# A minibinder against a Fis family transcriptional regulator

The surface that this binder covered on its target, a bacterial Fis family transcriptional regulator, ran from one face of a helix across a neighbouring strand. It offered small side chains and tryptophans to pack against, along with several acidic groups. All structures and binding outcomes described here were computed, not measured.

Target sequence: MPSSKREQARTDRRLVSALTHACETAKAEMPGFCWLTHEVDYAAFPASLQVVWVFDTLADKNAALARGLVERMIGLTVEALDDAQVSLSNPSAHVHVDCEELCLRENAGDWQQRIKRKYARRG

Starting binder, 91 residues: SNRLPDREFARRLEEPIAPLFRIVREPEALDPAEVLRAARDFLREESRDPEFLALADAMEAMIENGESDAFSKMRIAGRVSRALQKWKARQ

Modelled complex:
Amino acid sequence: MPSSKREQARTDRRLVSALTHACETAKAEMPGFCWLTHEVDYAAFPASLQVVWVFDTLADKNAALARGLVERMIGLTVEALDDAQVSLSNPSAHVHVDCEELCLRENAGDWQQRIKRKYARRG
Amino acid sequence: SNRLPDREFARRLEEPIAPLFRIVREPEALDPAEVLRAARDFLREESRDPEFLALADAMEAMIENGESDAFSKMRIAGRVSRALQKWKARQ
């Protein structure tokens, strides 16, 4: 568990680097996928870590779910977390699928607000 | 400058947009603000598509707010890539 601001920054850089690779893989494989992000409260790390995979439209998101791509997103997330030296006991509970269309409709496009309200968790 | 015909827009877009896909991985080689300005300016001058114009506004907001974190860069690159894919599919 990173216990200092310096160590937390190093952990976050490892997460960003590893999740960037996962994002690039998904752009090549998943129609309508746009980007992903993570959210963490280091006071409750690693259990607080959430990863949000963002598609363009609701239709794109629903098509990905219908094709079972959640399992691929979970697998890519686990690989990225392993690369970043982060261990989660139940990774599927930390992977979320969303879309720009819903963020625009519900939060005026404000992803920081949406992430904080919907996905920020201590565990 | 005049707005381009739709088929020429995609061809001409590659130069100002290609660096957007590199700003996450090459932070020392590329100034995010300069990359965003070039893409914003091209989109505003050459497109009438509401989505591309909204993306240009998003790029301006990123520049003004000094947003240079990896996920902001990843988001704008992903949105532009997707908008281009949709635009090409309509041609």

From the binder's first helix, Val24 lay against target Thr20, and Arg25 met target His21 and Glu24. From its fourth helix, Ala70, Phe71 and Met74 supplied nonpolar packing, while Arg75, Arg82 and Lys86 paired with target carboxylates. Each candidate was made from the current lead, the best design up to that point, and compared with it. Residues below belong to the binder unless identified as the target's.

## Met74Tyr

Met74Tyr likely made the binder looser than the starting design. On the fourth helix, methionine had fitted against target Thr20, Cys23 and Leu36. Tyrosine kept target Leu36, reached target Thr37 and hydrogen-bonded to the backbone of target Val16, but gave up the other packing. A flexible side chain apparently suited this junction of helix and strand better than a rigid ring.

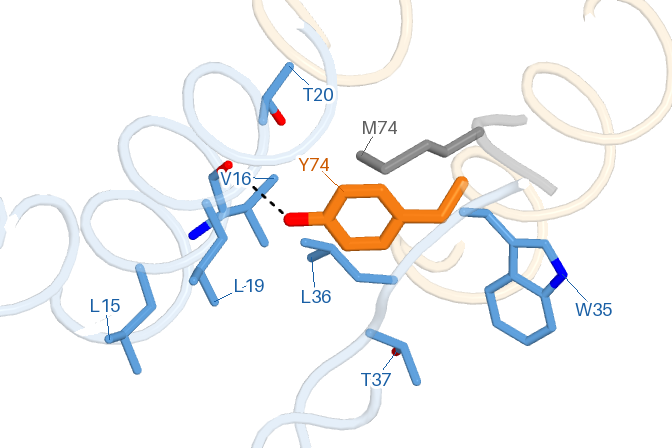
Met74Tyr, with the old side chain in gray, the new one in orange, and target residues including Val16, Thr20, Leu36 and Thr37 in blue. The close-ups each come from a single predicted structure, whose polar contacts are dashed; the text follows the consensus of the predictions, so the two can differ.

## Lys86His

The binder was altered by Lys86His, and its predicted grip loosened. Near the end of the fourth helix, a salt bridge with target Asp56 became a hydrogen bond. Histidine is shorter than lysine and mostly uncharged, which probably made it a poorer partner for the carboxylate.

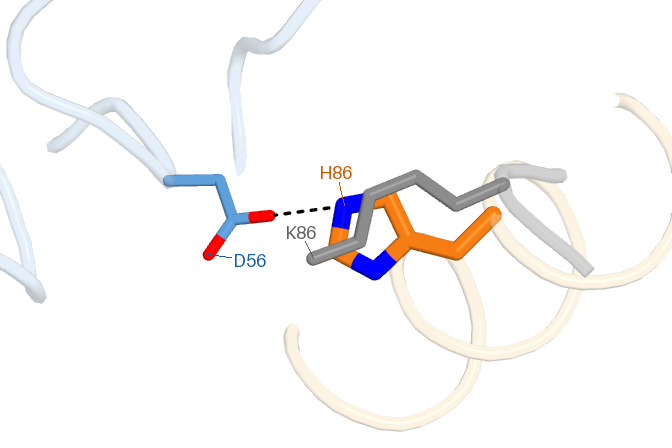
Lys86His beside target Asp56.

## Arg75Asp

Introduced into the fourth helix, Arg75Asp was a large setback for predicted binding. Arginine had rested against target Trp35 and Trp111 and formed a salt bridge with target Glu100. The candidate could not be placed reliably on the target, but aspartate would be expected to lose the packing and repel the glutamate.

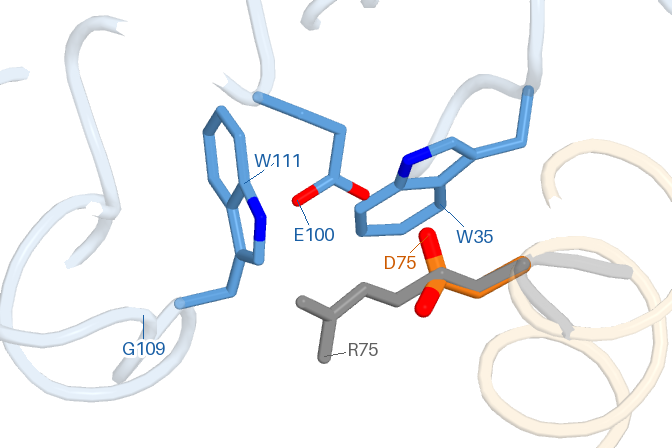
Arg75Asp overlaid on the earlier pose, with target Trp35, Glu100 and Trp111.

## Gly78Gln + Arg82Leu

The binding prediction for Gly78Gln + Arg82Leu was a heavy loss. On the fourth helix, Gly78 had grazed target Lys27 and Cys34, while Arg82 had packed around target Gly32 and Cys34 and paired with target Asp56 and Asp60. No trustworthy arrangement emerged for the candidate. Added bulk, lost charge or both could have been responsible.

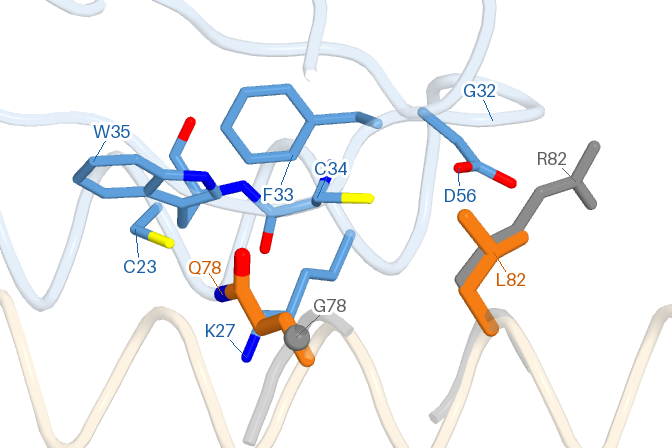
Gly78Gln + Arg82Leu overlaid on the earlier pose, with target Lys27, Gly32, Cys34 and Asp56.

## Ser68Phe

Ser68Phe likely made a tighter binder than the current lead. Neither side chain at this loop position held a steady contact with the target, and Arg25 lost its packing against target His21, so the contacts did not explain the gain. The candidate became the current lead.

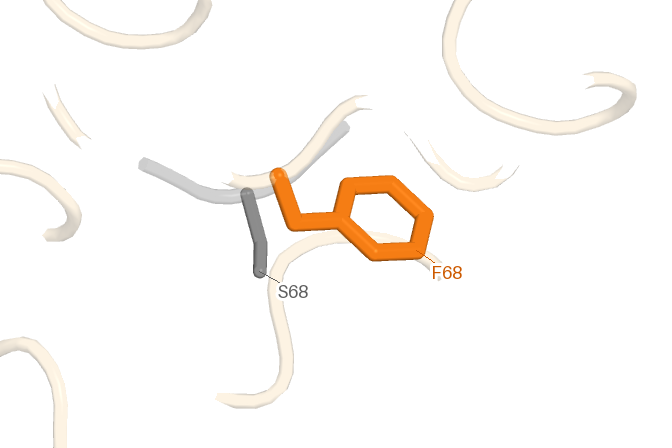
Ser68Phe, with no target residue near enough to be drawn.

## Phe21Leu + Arg79Asp

With Phe21Leu + Arg79Asp, the binder's modelled grip was greatly loosened. Phe21, on the first helix, had only brushed target Lys27, as Arg79, on the fourth, had brushed target Glu100. The new complex was too uncertain to interpret. An aspartate near that glutamate might have been repelled, although this pair alone could not assign the blame.

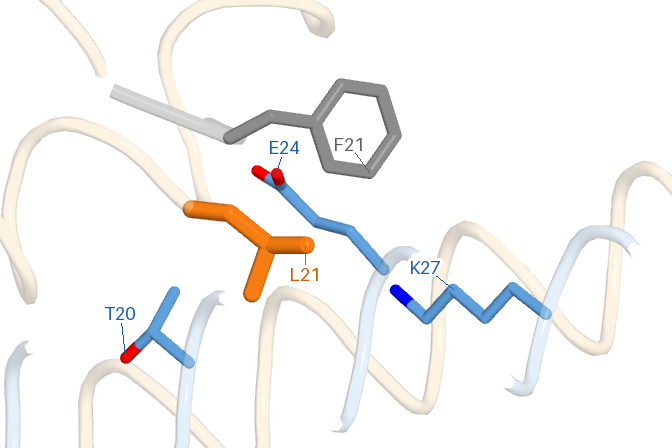
The Phe21Leu site, with target Thr20, Glu24 and Lys27.

## Lys86His in the presence of Phe68

Introduced into the lead carrying Phe68, Lys86His was a severe setback for computed binding. This time histidine made no lasting contact in place of the salt bridge to target Asp56, and Met74 left target Thr20. An unfavorable approach of binder Glu51 to target Asp56 also disappeared, evidently without compensating. Both histidine candidates suggested a preference for a long, charged side chain here.

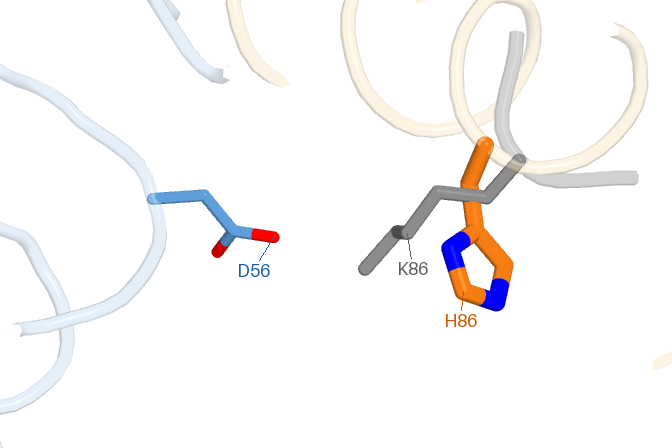
Lys86His and target Asp56.

## Arg75Asn + Arg79Asp

The prediction for Arg75Asn + Arg79Asp was a large loss of binding. The model gave no dependable pose. Asparagine lacked the reach and charge with which Arg75 had engaged target Trp35, Trp111 and Glu100, and Asp79 added an acid near that same glutamate. Together they probably spoiled the charge match, though their effects were not separated.

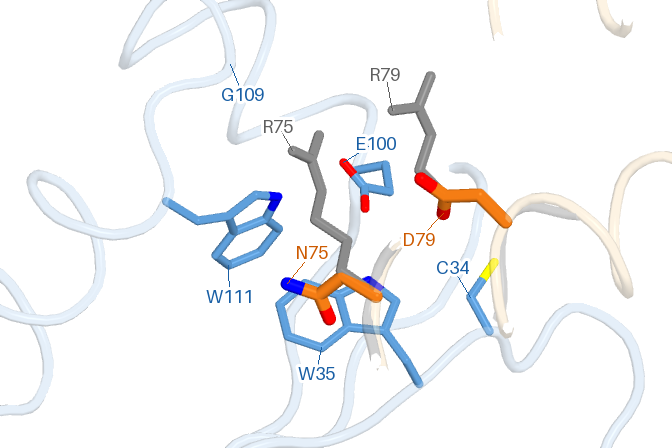
Arg75Asn + Arg79Asp overlaid on the earlier pose, with target Cys34, Trp35, Glu100 and Trp111.

## Gly78Tyr + Ser81Lys

Gly78Tyr + Ser81Lys likely made the binder far looser than the current lead. Gly78 had lightly touched target Lys27, Cys34 and Trp35, and Ser81, a helical turn away, had just reached the same lysine. The candidate's placement was uncertain. Tyrosine may have crowded the target strand, and the new lysine may have been repelled by the target's own.

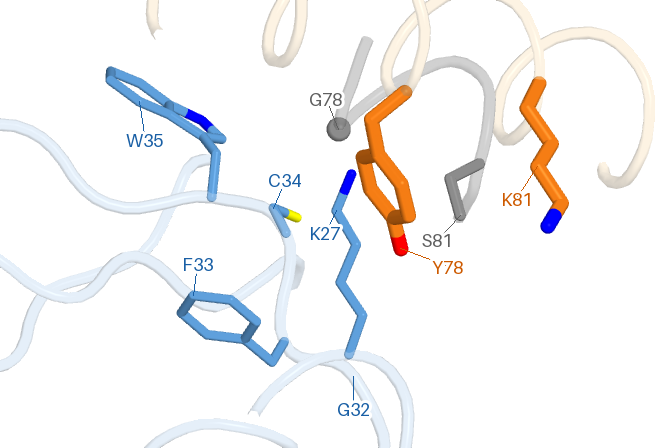
Gly78Tyr + Ser81Lys, with target Lys27 and Gly32 through Trp35.

## Ala70Ser + Ser72His

The binder was altered by Ala70Ser + Ser72His, which tightened its predicted grip. Early in the fourth helix, Ser70 kept alanine's packing against target Val16, while His72 made a glancing contact with target Gln112 that serine had lacked. Met74 exchanged target Thr20 for target Cys23. The helix may have settled differently, but neither substitution could be credited alone. Both joined Phe68 in the current lead.

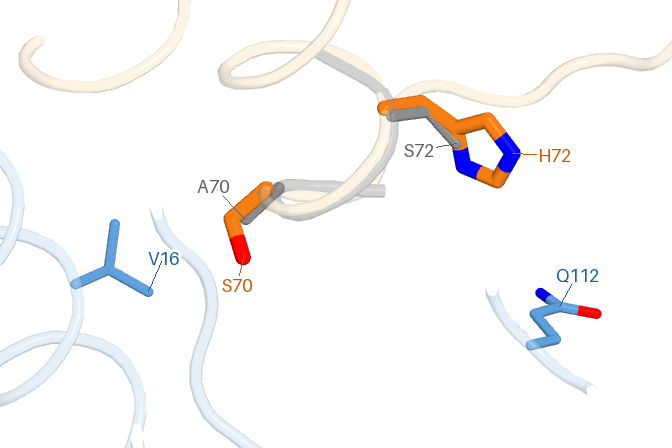
Ala70Ser + Ser72His, with target Val16 and Gln112.

## Ala61Glu

Introduced into the third helix, Ala61Glu was roughly neutral for predicted binding. Neither residue engaged the target steadily, so the added charge presumably lay too far from the interface to matter. The substitution was not kept.

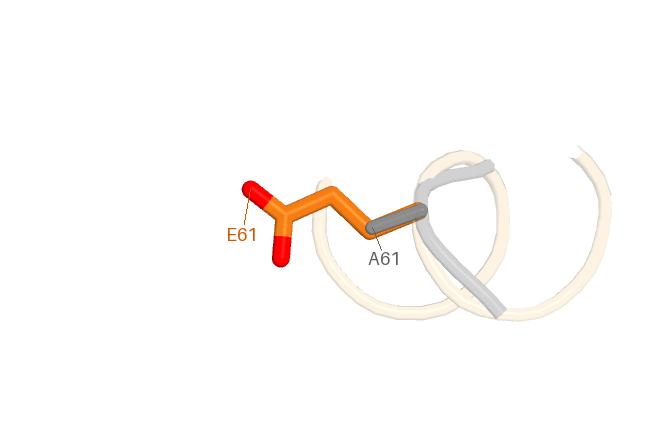
Ala61Glu, with no target residue within drawing range.

## Gly78Thr

The computed result for Gly78Thr was a steep loss of binding. Where glycine had skimmed the surface, threonine packed against target Trp35. Its neighbours paid for this: Phe71 lost target Thr37, Met74 lost target Leu36, and Arg75 lost target Trp111. Fresh contacts, including Phe71 with target Gln112, did not compensate. This single substitution suggested that even a modest branched side chain pushed the helix out of its seat on the strand.

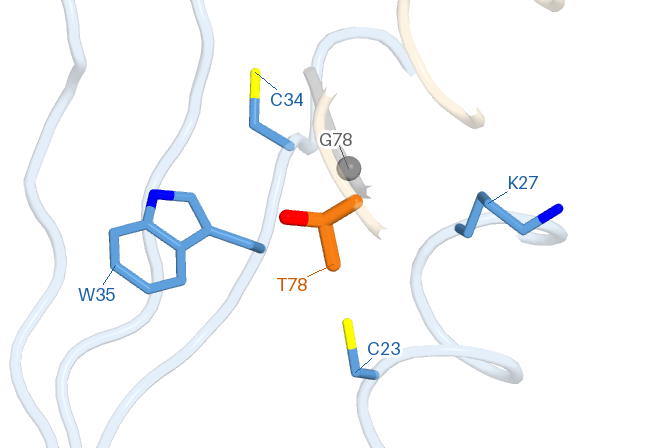
Gly78Thr among target Cys23, Lys27, Cys34 and Trp35.

## Val24Gln + Arg82Thr

Val24Gln + Arg82Thr likely left the binder neither appreciably tighter nor looser. Glutamine preserved valine's packing on target Thr20. Thr82 lost the salt bridges to target Asp56 and Asp60, but retained arginine's packing and hydrogen-bonded to the backbone of target Phe33. Meanwhile Lys86 gained a salt bridge with target Asp60. These exchanges may have balanced, which hinted that glutamine contributed to the earlier loss with Gly78Gln + Arg82Leu. The current lead was unchanged.

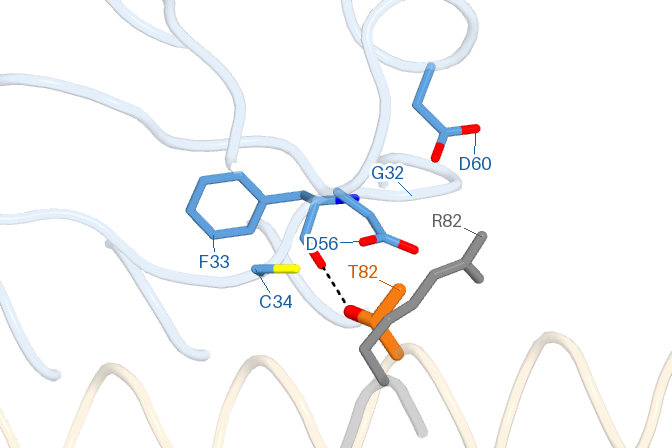
The Arg82Thr site, with target Gly32, Phe33, Cys34, Asp56 and Asp60.

## Phe71Gln

After Phe71Gln, the binder's modelled grip stayed about as it was. The ring had lain against target Trp35, Thr37 and Trp111. Glutamine still packed against target Trp35 and hydrogen-bonded to target Thr37, while Met74 regained target Thr20. A polar contact apparently could stand in for some aromatic packing, but the substitution was not carried forward.

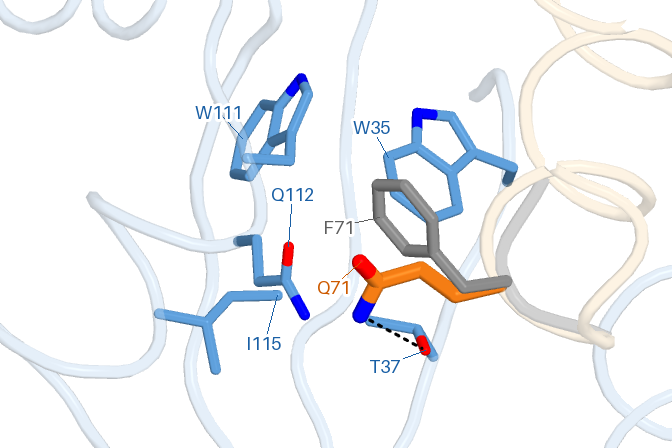
Phe71Gln, with target Trp35, Thr37 and Trp111.

## Phe21Leu

Introduced alone, Phe21Leu was an essentially neutral change for predicted binding. Leucine grazed target Glu24 and Lys27, much as phenylalanine had grazed the latter, and was not retained. This pointed to Arg79Asp as the likelier cause of the loss when the two were combined, although the lead had changed in between.

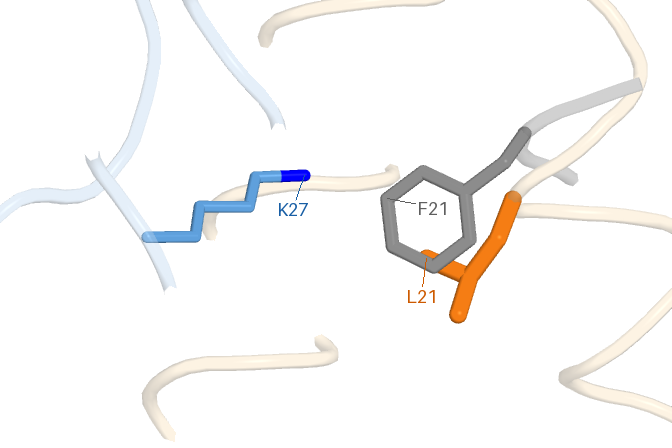
Phe21Leu near target Lys27.

## Pro19Ala

The binding prediction for Pro19Ala was a gain. Neither residue made a steady contact with the target, but farther along the first helix Phe21 now packed against target Glu24 and Lys27, and Arg25 against target Ser17. Proline lacks the amide hydrogen needed for helical hydrogen bonding, so alanine may have allowed a more regular helix to lie closer to the target. The candidate became the current lead.

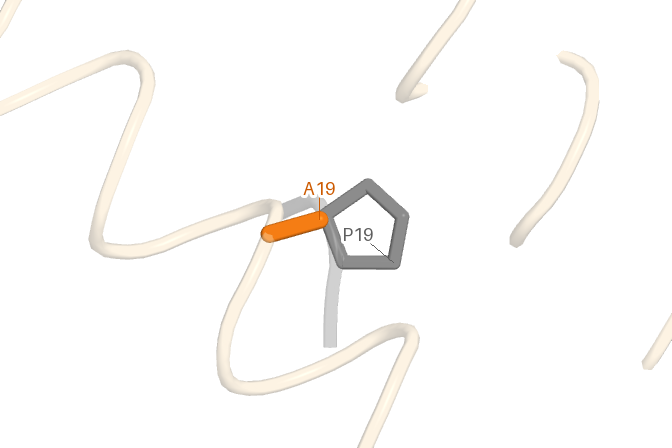
Pro19Ala, with no target residue close enough to appear.

## Arg75Phe

Arg75Phe likely made the binder looser than the current lead. Phenylalanine maintained the packing against target Trp35 and Trp111 but could not form the salt bridge with target Glu100, and Phe71 shifted from target Thr37 to target Gln112. The loss was milder than with aspartate in the starting design, suggesting that both arginine's bulk and its charge contributed.

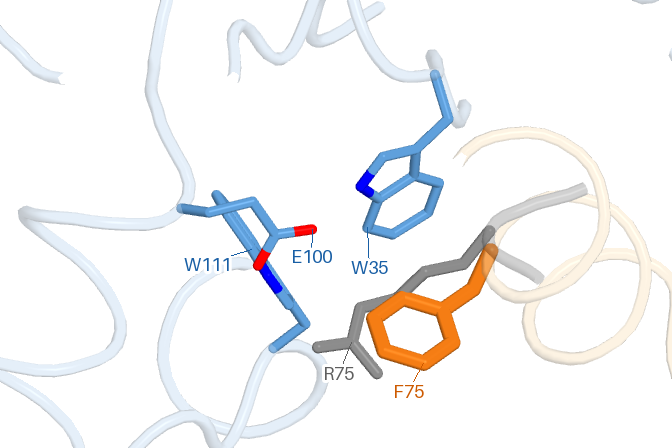
Arg75Phe, with target Trp35, Glu100 and Trp111.

## Gly78Tyr + Ser81Leu

The binder was altered by Gly78Tyr + Ser81Leu, and its predicted grip loosened sharply. Unlike glycine, tyrosine packed against target Cys23, Lys27 and Trp35 and hydrogen-bonded to the backbone of target Thr20. Leucine still met target Lys27 but lacked serine's hydrogen bond to it. The first-helix contacts gained with Pro19Ala also vanished. The ring may have wedged the partners apart, consistent with the other replacements of Gly78, though leucine could have shared the responsibility.

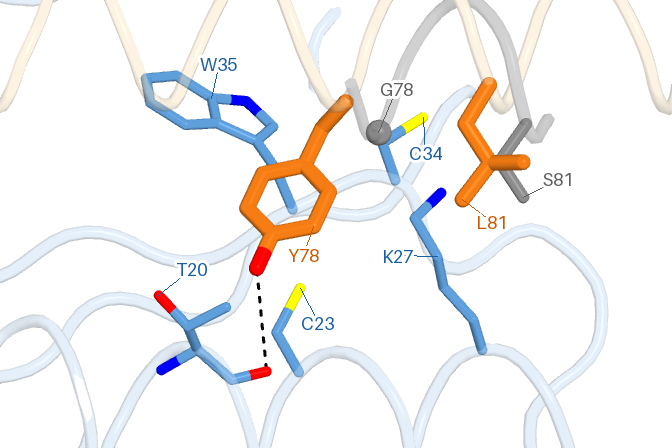
Gly78Tyr + Ser81Leu, with target Thr20, Cys23, Lys27, Cys34 and Trp35.

## Pro19Ala + Ser68Phe + Ala70Ser + Ser72His

The best design overall carried these four substitutions. It was predicted to bind far better than the starting design, and its interface was modelled with confidence.

Final sequence: SNRLPDREFARRLEEPIAALFRIVREPEALDPAEVLRAARDFLREESRDPEFLALADAMEAMIENGEFDSFHKMRIAGRVSRALQKWKARQ

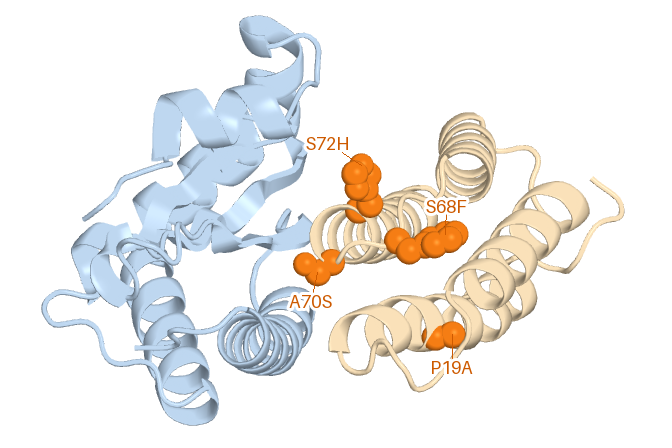
The whole final complex, with the target in pale blue, the binder in pale orange and the substituted side chains as orange spheres.

## What the target asked of a binder

The predictions favored a fourth helix seated closely on the target strand, with glycine at position 78. Every candidate that put a side chain there fared far worse, even when it made new contacts. Nearby, flexible Met74 was preferred to tyrosine against target Thr20, Cys23 and Leu36, whereas position 71 accepted either phenylalanine or glutamine. Ser81 and Gln85 supplied hydrogen bonds to target Lys27.

The predictions also favored long, basic side chains opposite the target's acids: Arg75 for target Glu100 and the adjacent tryptophans, and Lys86 for target Asp56. Threonine could replace Arg82, at least alongside Val24Gln. Aspartate was disfavored at position 75, and probably at 79.

On the first helix, Phe21, Val24 and Arg25 covered the target helix, with alanine preferred to proline at position 19. The predicted gains all arose at the margins of the interface or outside it, in designs that preserved the central packing, the positive charges and the close approach at Gly78.